Side-chain choices in an antibody Fv against a DUF4625 protein

The target is a DUF4625 domain-containing protein from a Flavobacteriales bacterium, possibly a single domain of it: MKKIVIIAFVASMLTACVDTSDLPQIDNLTILNDSIQKAPGAVFQFTVDFSDDNGLSQYRVRVEDDFPNARTQDAPWYFVEGYEINGLSVSESQVIELPYPDLEQGRYRLDVIVQDIDLGESSESQHFFIYE

The starting Fv is: VH: EVQLVESGGGLVQPGGSLRLSCAASGFVFRKNAMHWVRQAPGKGLEWVASIKVYDGDTSYADSVKGRFTISADTSKNTAYLQMNSLRAEDTAVYYCARFLKIFLPGNSQGHYWGQGTLVTVSS VL: DIQMTQSPSSLSASVGDRVTITCRASQSVSIDLAWYQQKPGKAPKLLIYSADDLASGVPSRFSGSRSGTDFTLTISSLQPEDFATYYCQQYYSLPYTFGQGTKVEIK

Computed backbone of the complex, before any changes:
């Protein structure tokens, strides 16, 4: 005769140290068009997946030049926007209009920063190119 | 409310050792990076060491490499700075700090500093 | 490591003056730039984060701006309580480094 297998999640009463949460995850950061010809109406597009064990809260997108000599650009451009998200898993897609004609050709950097409800942060970066 | 409380400062002779503690509350410690920043009397702020609590990665200023060790104990929500082979130029107020890249709207606690603890290295 | 070059190292100004402090990063730090005020015997107090966002409870006479890798803290009308040392800090990539500081003295 076996007494109850009360598998107590009661041991989790020391739950003050919940170690089941990792940092929010950034997965599948994908720039759809990583070489963009400068033209009226041109856009920069990417997709990204976020996940977290406890819950997502927000992310920030940053795009700016990454030229060899910082800030020598005659027509500087950068994009910074924050977005609220929630849940344990979210897929995001962004379309960012390029400021034609006030945009220099060169290498640019996309930074994505995600934060969960516990204020854990992760970031990922990728490069793309704009040409004449 | 975020709180960071440093302790363990004091007077120590050159070549001696000292261990600083930074007790943290008001945020999920294991998901953060913790930093030690020092300020010698009349001088500017100098980064000393960092630990990514979530993965254990550490980094150190060249001036302290091989002498100082940063660590963290998630069961106590506490970061430590073990300082060995202390020199007169290590005399400073030592701050622990937490720095985030994204702040909550209307909230400035993304960058938070403890009150500091004084370390004096003197013969 | 990203070097932060802050200027001037000190200045004196009268109550009501406009004060400008500059900080230059040795490479791009995006908008991950903070300004701190520090008074003797106290921890640094956050004034500006994300280059130009005002921290909670900080008077509106403080403002920040960015042009490339050049960052500016402006105090539009200096007050007696603004006597302090000011620091910039980049928090874009580890190690998070500081400018050398600017001591503001009020005449």
């Amino acid at each position: 005769m076996k007494k109850i297998v009360i598998i107590a999640f009661v041991a989790s009463m020391l739950t003050a140290c919940v170690d089941t949460s990792d940092l929010p995850q950034i997965d599948n950061l994908t720039i759809l068009n990583d070489s963009i010809q400068k033209a009226p109406g041109a856009v920069f597009q990417f997709t990204v997946d976020f996940s977290d064990d406890n819950g997502l809260s927000q992310y920030r997108v940053r795009v700016e030049d990454d030229f060899p000599n910082a800030r020598t650009q005659d027509a500087p451009w950068y994009f910074v926007e924050g977005y609220e998200i929630n849940g344990l898993s979210v897929s995001e897609s962004q379309v960012i209009e390029l400021p034609y004609p006030d945009l220099e050709q060169g290498r640019y950097r996309l930074d994505v920063i995600v934060q969960d409800i516990d204020l854990g942060e992760s970031s990922e970066s990728q490069h793309f190119f704009i040409y004449e | 409310e975020v709180q960071l409380v440093e302790s363990g400062g004091g007077l120590v002779q050159p070549g001696g050792s000292l261990r600083l503690s930074c007790a943290a509350s008001g945020f999920v410690f294991r998901k953060n990076a913790m930093h030690w920043v020092r300020q010698a009397p009349g001088k500017g702020l100098e980064w000393v060491a960092s630990i990514k609590v979530y993965d254990g990665d550490t980094s150190y200023a060249d001036s302290v490499k091989g002498r100082f060790t940063i660590s963290a104990d998630t069961s106590k929500n506490t970061a430590y700075l073990q300082m060995n082979s202390l020199r007169a130029e290590d005399t400073a107020v030592y701050y622990c700090a937490r720095f985030l890249k994204i702040f909550l709207p209307g909230n400035s606690q993304g960058h938070y500093w403890g009150q500091g603890t004084l370390v004096t290295v003197s013969s | 490591d990203i070097q932060m070059t802050q200027s001037p190292s000190s200045l004196s100004a009268s109550v009501g003056d406009r004060v400008t402090i500059t900080c230059r990063a040795s490479q791009s730090v995006s908008i991950d730039l903070a300004w701190y005020q520090q008074k003797p015997g106290k921890a640094p107090k956050l004034l500006i984060y994300s280059a130009d966002d005002l921290a909670s409870g900080v008077p509106s006479r403080f403002s920040g701006s960015r042009s490339g890798t050049d960052f500016t803290l402006t105090i539009s009308s200096l007050q007696p309580e603004d006597f302090a040392t000011y620091y910039c800090q980049q928090y874009y990539s580890l190690p998070y480094t500081f400018g050398q500081g600017t001591k503001v003295e009020i005449k």

The site spans target strands and neighbouring loops. CDR-H1 and CDR-H2 face an acidic patch around D22, D52, D116 and D118. CDR-H3 lies against Q58, R60, I113, Q115, L119 and E121, while the light chain meets R62, E64, V80 and R109. Binder residues are marked VH or VL and numbered sequentially along each chain; unmarked residues belong to the target.

All structures and outcomes here come from computation, and none has been measured. Each mutant is built on the running best, initially the starting Fv, and compared with it.

What happens with VH K101->M + VH F103->Y + VL S30->K? The predicted effect is strongly negative, and the starting Fv stays. In CDR-H3, VH K101 sits near the like-charged R62 and hydrogen-bonds to E121 through its backbone, while VH F103 only grazes Q58. VL S30, in CDR-L1, hydrogen-bonds to R62. A lysine there might repel that arginine, but the mutant cannot be placed reliably on the target, so the cause is uncertain.

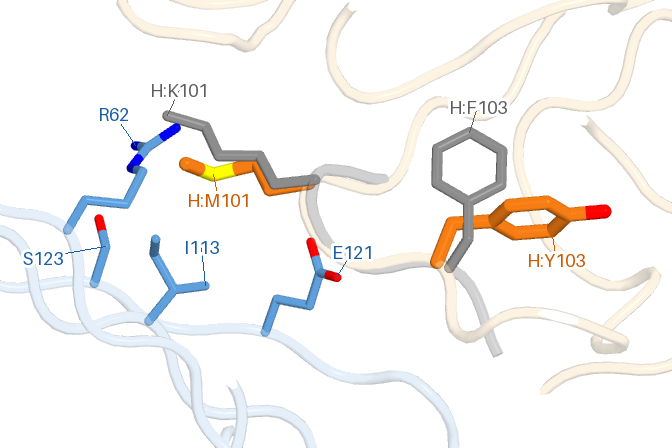
VH K101->M + VH F103->Y are shown with R62, I113, E121 and S123, with old side chains gray, new ones orange and target residues blue. Each close-up shows one of several predicted models, with close polar atoms joined by dashes; the discussion ignores those that don't recur across predictions.

How does VH A33->S + VH Y54->F fare? The predicted effect is positive, and this mutant becomes the running best. VH 33, in CDR-H1, has no lasting contact as either residue. In CDR-H2, the VH 54 ring moves from L23 to S21 and D22. Losing the hydroxyl may let it settle against this loop, though an indirect contribution from the serine is possible.

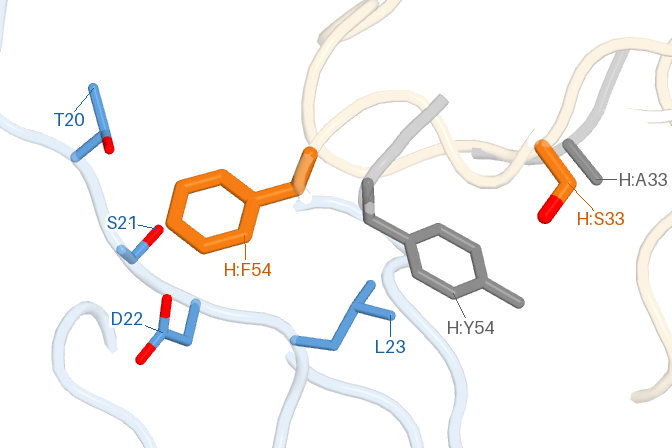
VH Y54->F + VH A33->S appear beside T20, S21, D22 and L23.

What does VH N32->H + VH L104->N + VH S108->D do? Its predicted effect is positive, so all three substitutions are carried forward. VH N32 only brushes D118 and L119, whereas the histidine hydrogen-bonds to the D118 backbone and packs on L119. In CDR-H3, the amide of VH N104 turns a faint contact with Q58 into a hydrogen bond. VH 108 has no steady contact before or after. Elsewhere, VH K31 gains a hydrogen bond to N54, VL Y92 packs on R109, and VH K101 no longer crowds R62. Better polar pairing plausibly explains the gain, but the credit is shared.

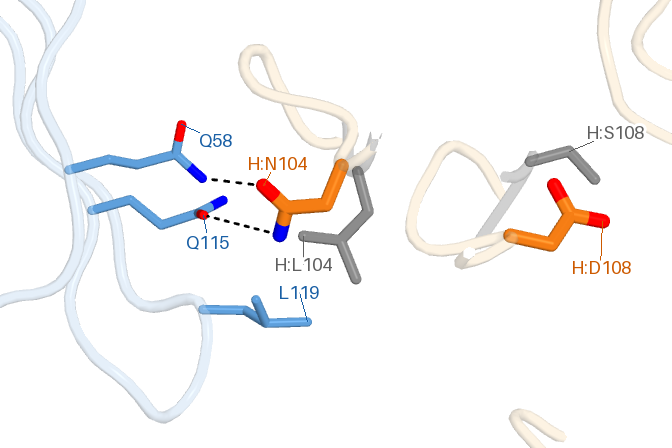
VH L104->N + VH S108->D are drawn with Q58, Q115 and L119.

What follows from VH K31->G + VH N104->S + VH Q109->T? A large negative effect is predicted, and the mutant is dropped. VH K31 reaches from CDR-H1 into the acidic patch, forming salt bridges with D52 and D116 and hydrogen bonds to N54 and the D22 backbone. Glycine supplies none of these. The shorter VH S104 loses the bond to Q58, VH T109 gives up the glutamine's packing on L119, and the pose shifts. The lost charge pairing is a likely contributor.

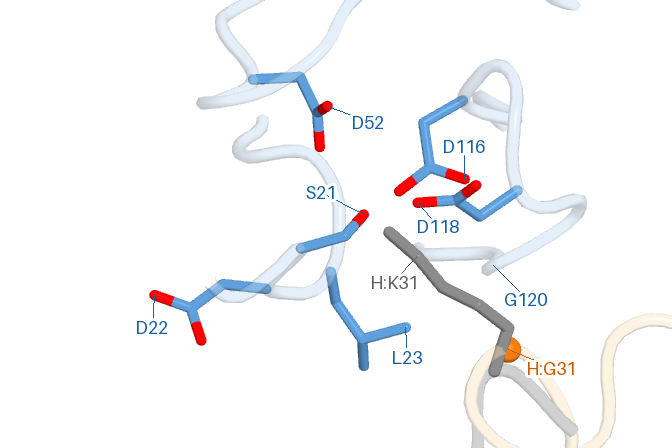
VH K31->G is shown among S21, D22, L23, D52, D116, D118 and G120.

How does VH I102->Y + VL I31->Q compare? Here the predicted effect is strongly negative, leaving the running best unchanged. VH I102 packs on Q58, R60, I113 and Q115, and its backbone bonds to Q115 and E121. Tyrosine keeps most of this and hydrogen-bonds to Q58, but it loses I113, and VH N104 loses its own bond to Q58. In CDR-L1, VL Q31 packs on Y78 instead of R62. Both spots may suit a compact, nonpolar side chain.

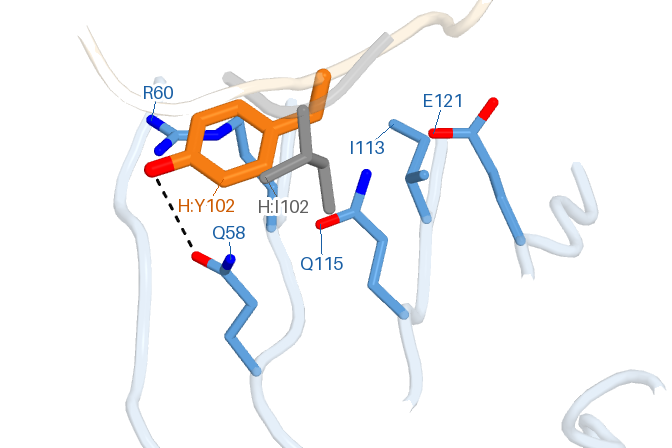
VH I102->Y is drawn with Q58, R60, I113, Q115 and E121.

What about VH L100->K + VH I102->Q? The mutant is set aside with a strongly negative predicted effect. VH L100 normally packs on L119 and E121, so two nonpolar CDR-H3 contacts become charged or polar together. Burying such groups is probably costly, although no trustworthy pose emerges to show it.

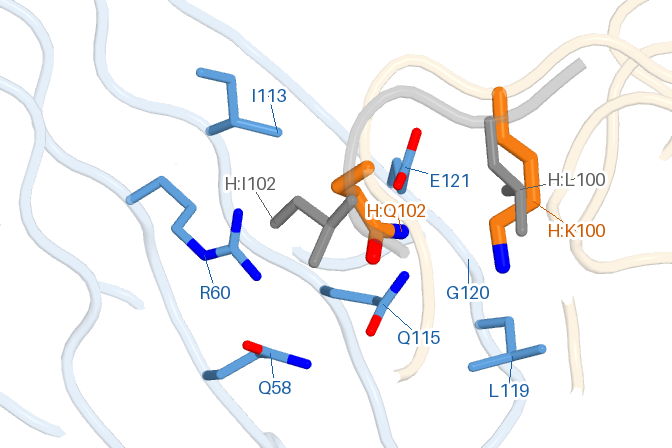
VH I102->Q + VH L100->K, laid onto the earlier design's pose, appear with Q58, R60, I113, Q115, L119, G120 and E121.

What is the result of VH K31->N + VH L100->K? The predicted effect is again large and negative, so neither substitution is kept. Asparagine is short and neutral and cannot form the salt bridges of VH K31, while VH K100 puts a charge where leucine meets L119. Moving the lysine preserves net charge, which suggests that placement matters. With no dependable pose, this remains an inference.

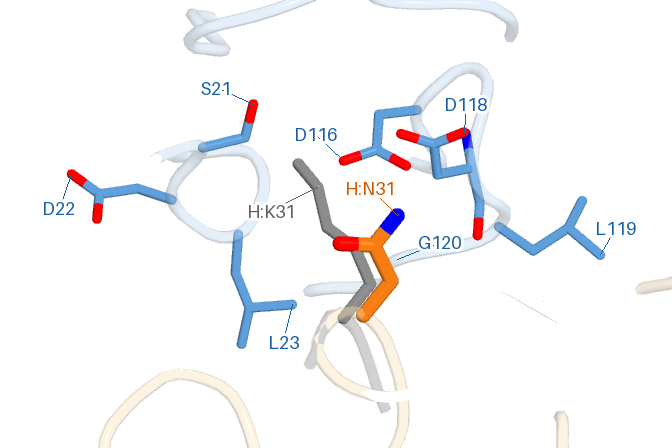
VH K31->N, laid onto the earlier design's pose, is shown with S21, D22, L23, D116, D118, L119 and G120.

What comes of VH L100->Y + VH N104->Y? The predicted effect is negative, and the running best stands. VH Y100 retains L119 but loses E121. VH Y104 trades the hydrogen bond to Q58 for one to Q115 and packs on Q58 and L119. These added contacts bring no net gain, perhaps because two bulky rings fit the loop less comfortably.

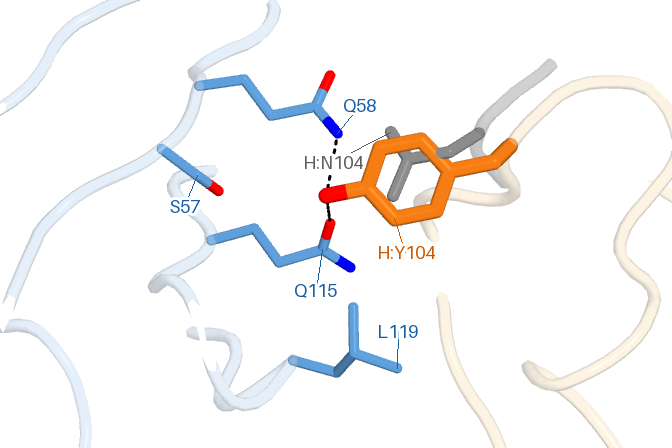
VH N104->Y appears beside S57, Q58, Q115 and L119.

How does VH L100->Y + VL I31->P perform? This pair has a negative predicted effect and is not retained. VH Y100 now packs on both L119 and E121, so losing E121 cannot be a general explanation for tyrosine here. VL P31 packs on R60 and V80 in place of R62. The hydrogen bonds from VL S30 to R62, VL S28 to R109 and VH N104 to Q58 disappear, although VL S28 picks up R62. Proline's constrained backbone may be rearranging CDR-L1.

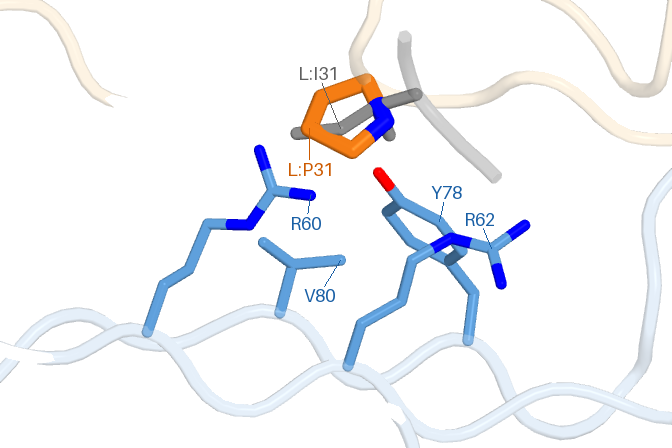
VL I31->P is drawn with R60, R62, Y78 and V80.

What does VH F54->Y + VL Y92->D bring? The effect is predicted to be negative, and both are discarded. Restoring the VH 54 hydroxyl keeps D22 but loses S21. In CDR-L3, VL Y92 both packs on and hydrogen-bonds to R109 and D111; aspartate exchanges all this for a salt bridge with R62. VH K101 also comes close to R62 again. The new charge pair seems insufficient to offset these losses.

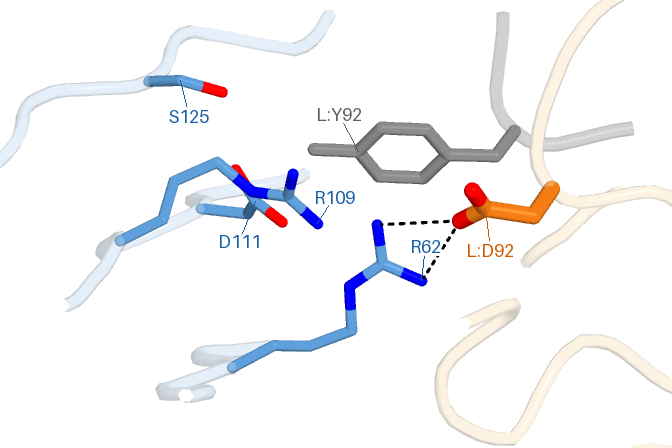
VL Y92->D is shown with R62, R109, D111 and S125.

What happens with VH I102->S + VL S30->H + VL I31->V? A strongly negative effect is predicted, so the running best holds. VH S102 only grazes R60, losing the isoleucine's packing and backbone bonds, and the pose shifts. VL H30 packs on R62 and E64 without the serine's hydrogen bond, while the shorter VL V31 hardly reaches R62. Serine is probably too small and polar to hold CDR-H3 in place, though the light-chain changes may also contribute.

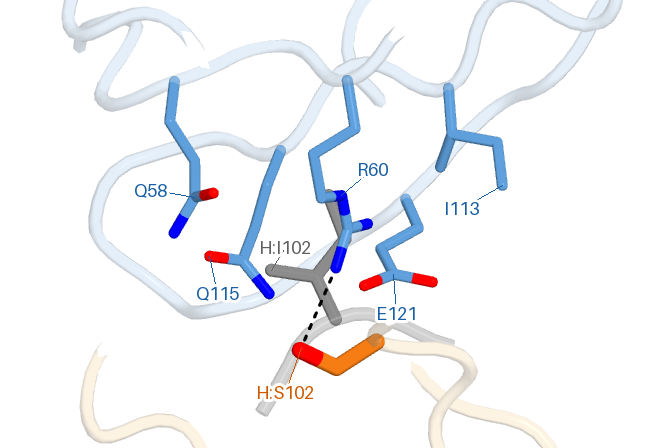
VH I102->S appears with Q58, R60, I113, Q115 and E121.

How does VH L100->M + VL S30->N turn out? Its predicted effect is negative, and it is left behind. Methionine packs on L119 and E121 as leucine does. VL N30 keeps the hydrogen bond to R62, adds one to E64 and packs on both. However, VL I31 loses R62, and VH K101 approaches that like charge. The contacts do not clearly explain the result.

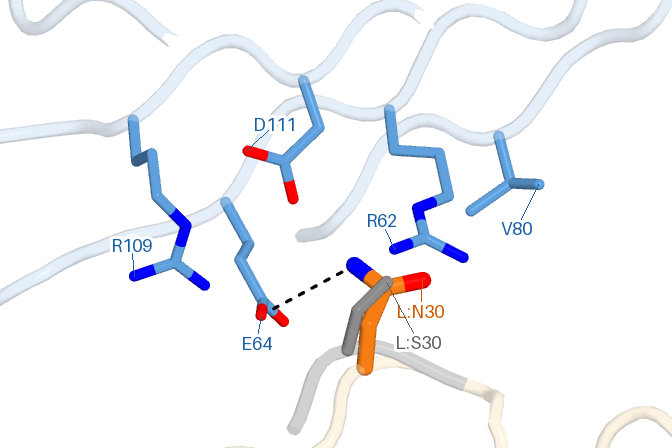
VL S30->N is drawn with R62, E64, V80, R109 and D111.

What is the effect of VH I102->Q + VH Q109->V? The predicted effect is strongly negative, and neither is carried forward. VH Q102 only skims R60, R62 and I113, with the backbone bonds gone, and VH V109 loses L119. The pose shifts, costing VH K31 its links to D52 and N54. As with tyrosine and serine, a side chain bearing a polar group seems a poor replacement for VH I102.

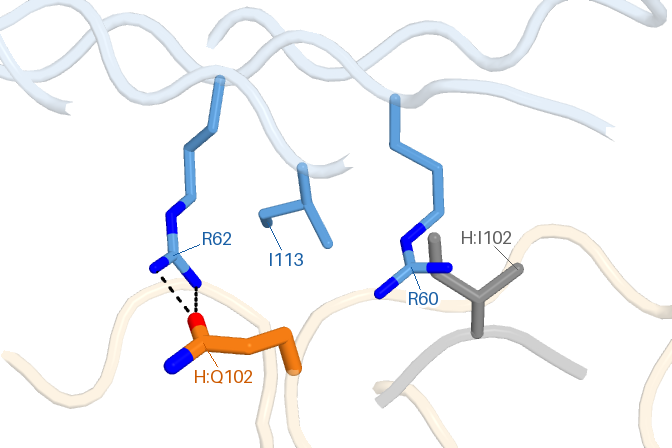
VH I102->Q is shown with R60, R62 and I113, with the old binder laid onto the new pose.

What about VL S28->R + VL D52->R? The predicted effect is positive, making this the running best. In CDR-L1, VL S28 hydrogen-bonds to E64 and R109. The longer, positive arginine instead forms salt bridges with E64 and D65, packs on D65 and bonds to the backbones of D65 and R71. That network is the likeliest source of the gain. VL 52, in CDR-L2, has no steady contact either way, but its charge reversal could help at a distance against this acidic target.

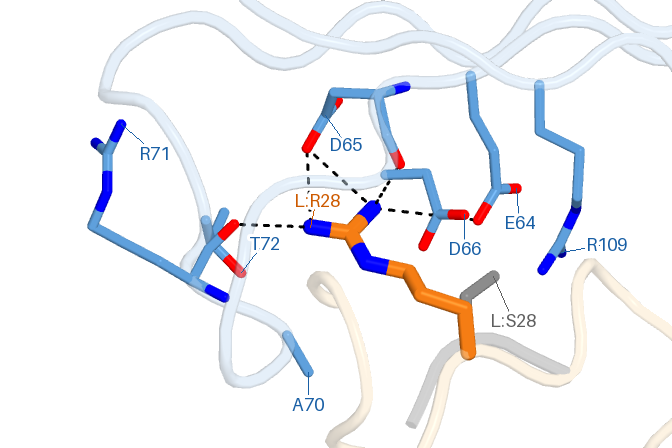
VL S28->R appears with E64, D65, D66, A70, R71, T72 and R109.

How does VH V28->H + VL D32->T + VL Y92->L fare? A large negative effect is predicted, and the running best stays. VH V28, in CDR-H1, packs on D118, and VL D32, in CDR-L1, forms a salt bridge with R62. Threonine removes that charge, while leucine cannot make the hydrogen bonds of VL Y92 to R109 and D111. These losses may matter, but the mutant finds no reliable pose in which to check them.

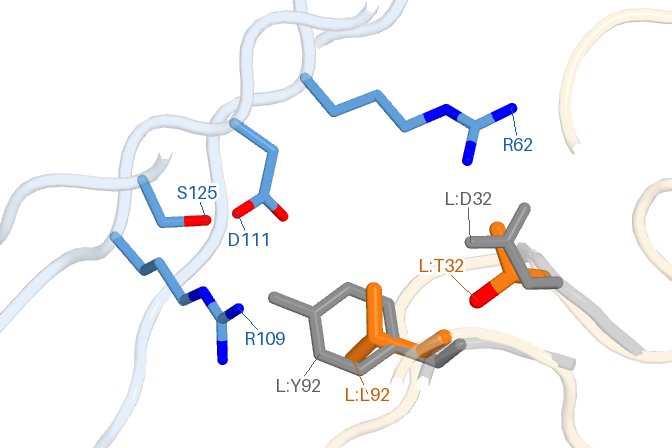
VL Y92->L + VL D32->T are shown with R62, R109, D111 and S125.

The best design overall carries VH N32->H + VH A33->S + VH Y54->F + VH L104->N + VH S108->D + VL S28->R + VL D52->R. The predicted effect relative to the start is strongly positive, and the interface is modelled with confidence.

Its sequence is: VH: EVQLVESGGGLVQPGGSLRLSCAASGFVFRKHSMHWVRQAPGKGLEWVASIKVFDGDTSYADSVKGRFTISADTSKNTAYLQMNSLRAEDTAVYYCARFLKIFNPGNDQGHYWGQGTLVTVSS VL: DIQMTQSPSSLSASVGDRVTITCRASQRVSIDLAWYQQKPGKAPKLLIYSARDLASGVPSRFSGSRSGTDFTLTISSLQPEDFATYYCQQYYSLPYTFGQGTKVEIK

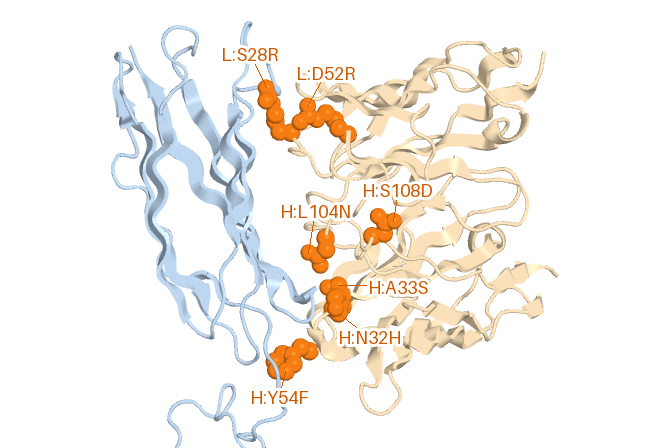
The whole final complex is shown with the target pale blue, the binder pale orange and side chains that differ from the start as orange spheres.

What does this target want from a binder? Since no substitution is tested alone, the answer rests on patterns. The predictions favor positive side chains that reach its acidic patches: lysine at VH 31 for D52 and D116, and arginine at VL 28 for E64 and D65, alongside framework VL R66. Between these patches they favor compact, nonpolar residues, especially isoleucine at VH 102 against Q58, R60, I113 and Q115, with its backbone bonded to Q115 and E121. Leucine at VH 100 and glutamine at VH 109 cover L119.

Around this core, the preferred designs have histidine at VH 32 for D118 and L119, phenylalanine at VH 54 for the T20 to D22 loop, and asparagine at VH 104 for Q58. They surround R62 with VL S30, VL I31 and VL D32, and keep VL Y92 for R109 and D111. The predictions argue against removing the VH 31 charge, putting polar or bulky groups at VH 100 or VH 102, and giving up established contacts around R62 and R109, even when new ones appear in exchange.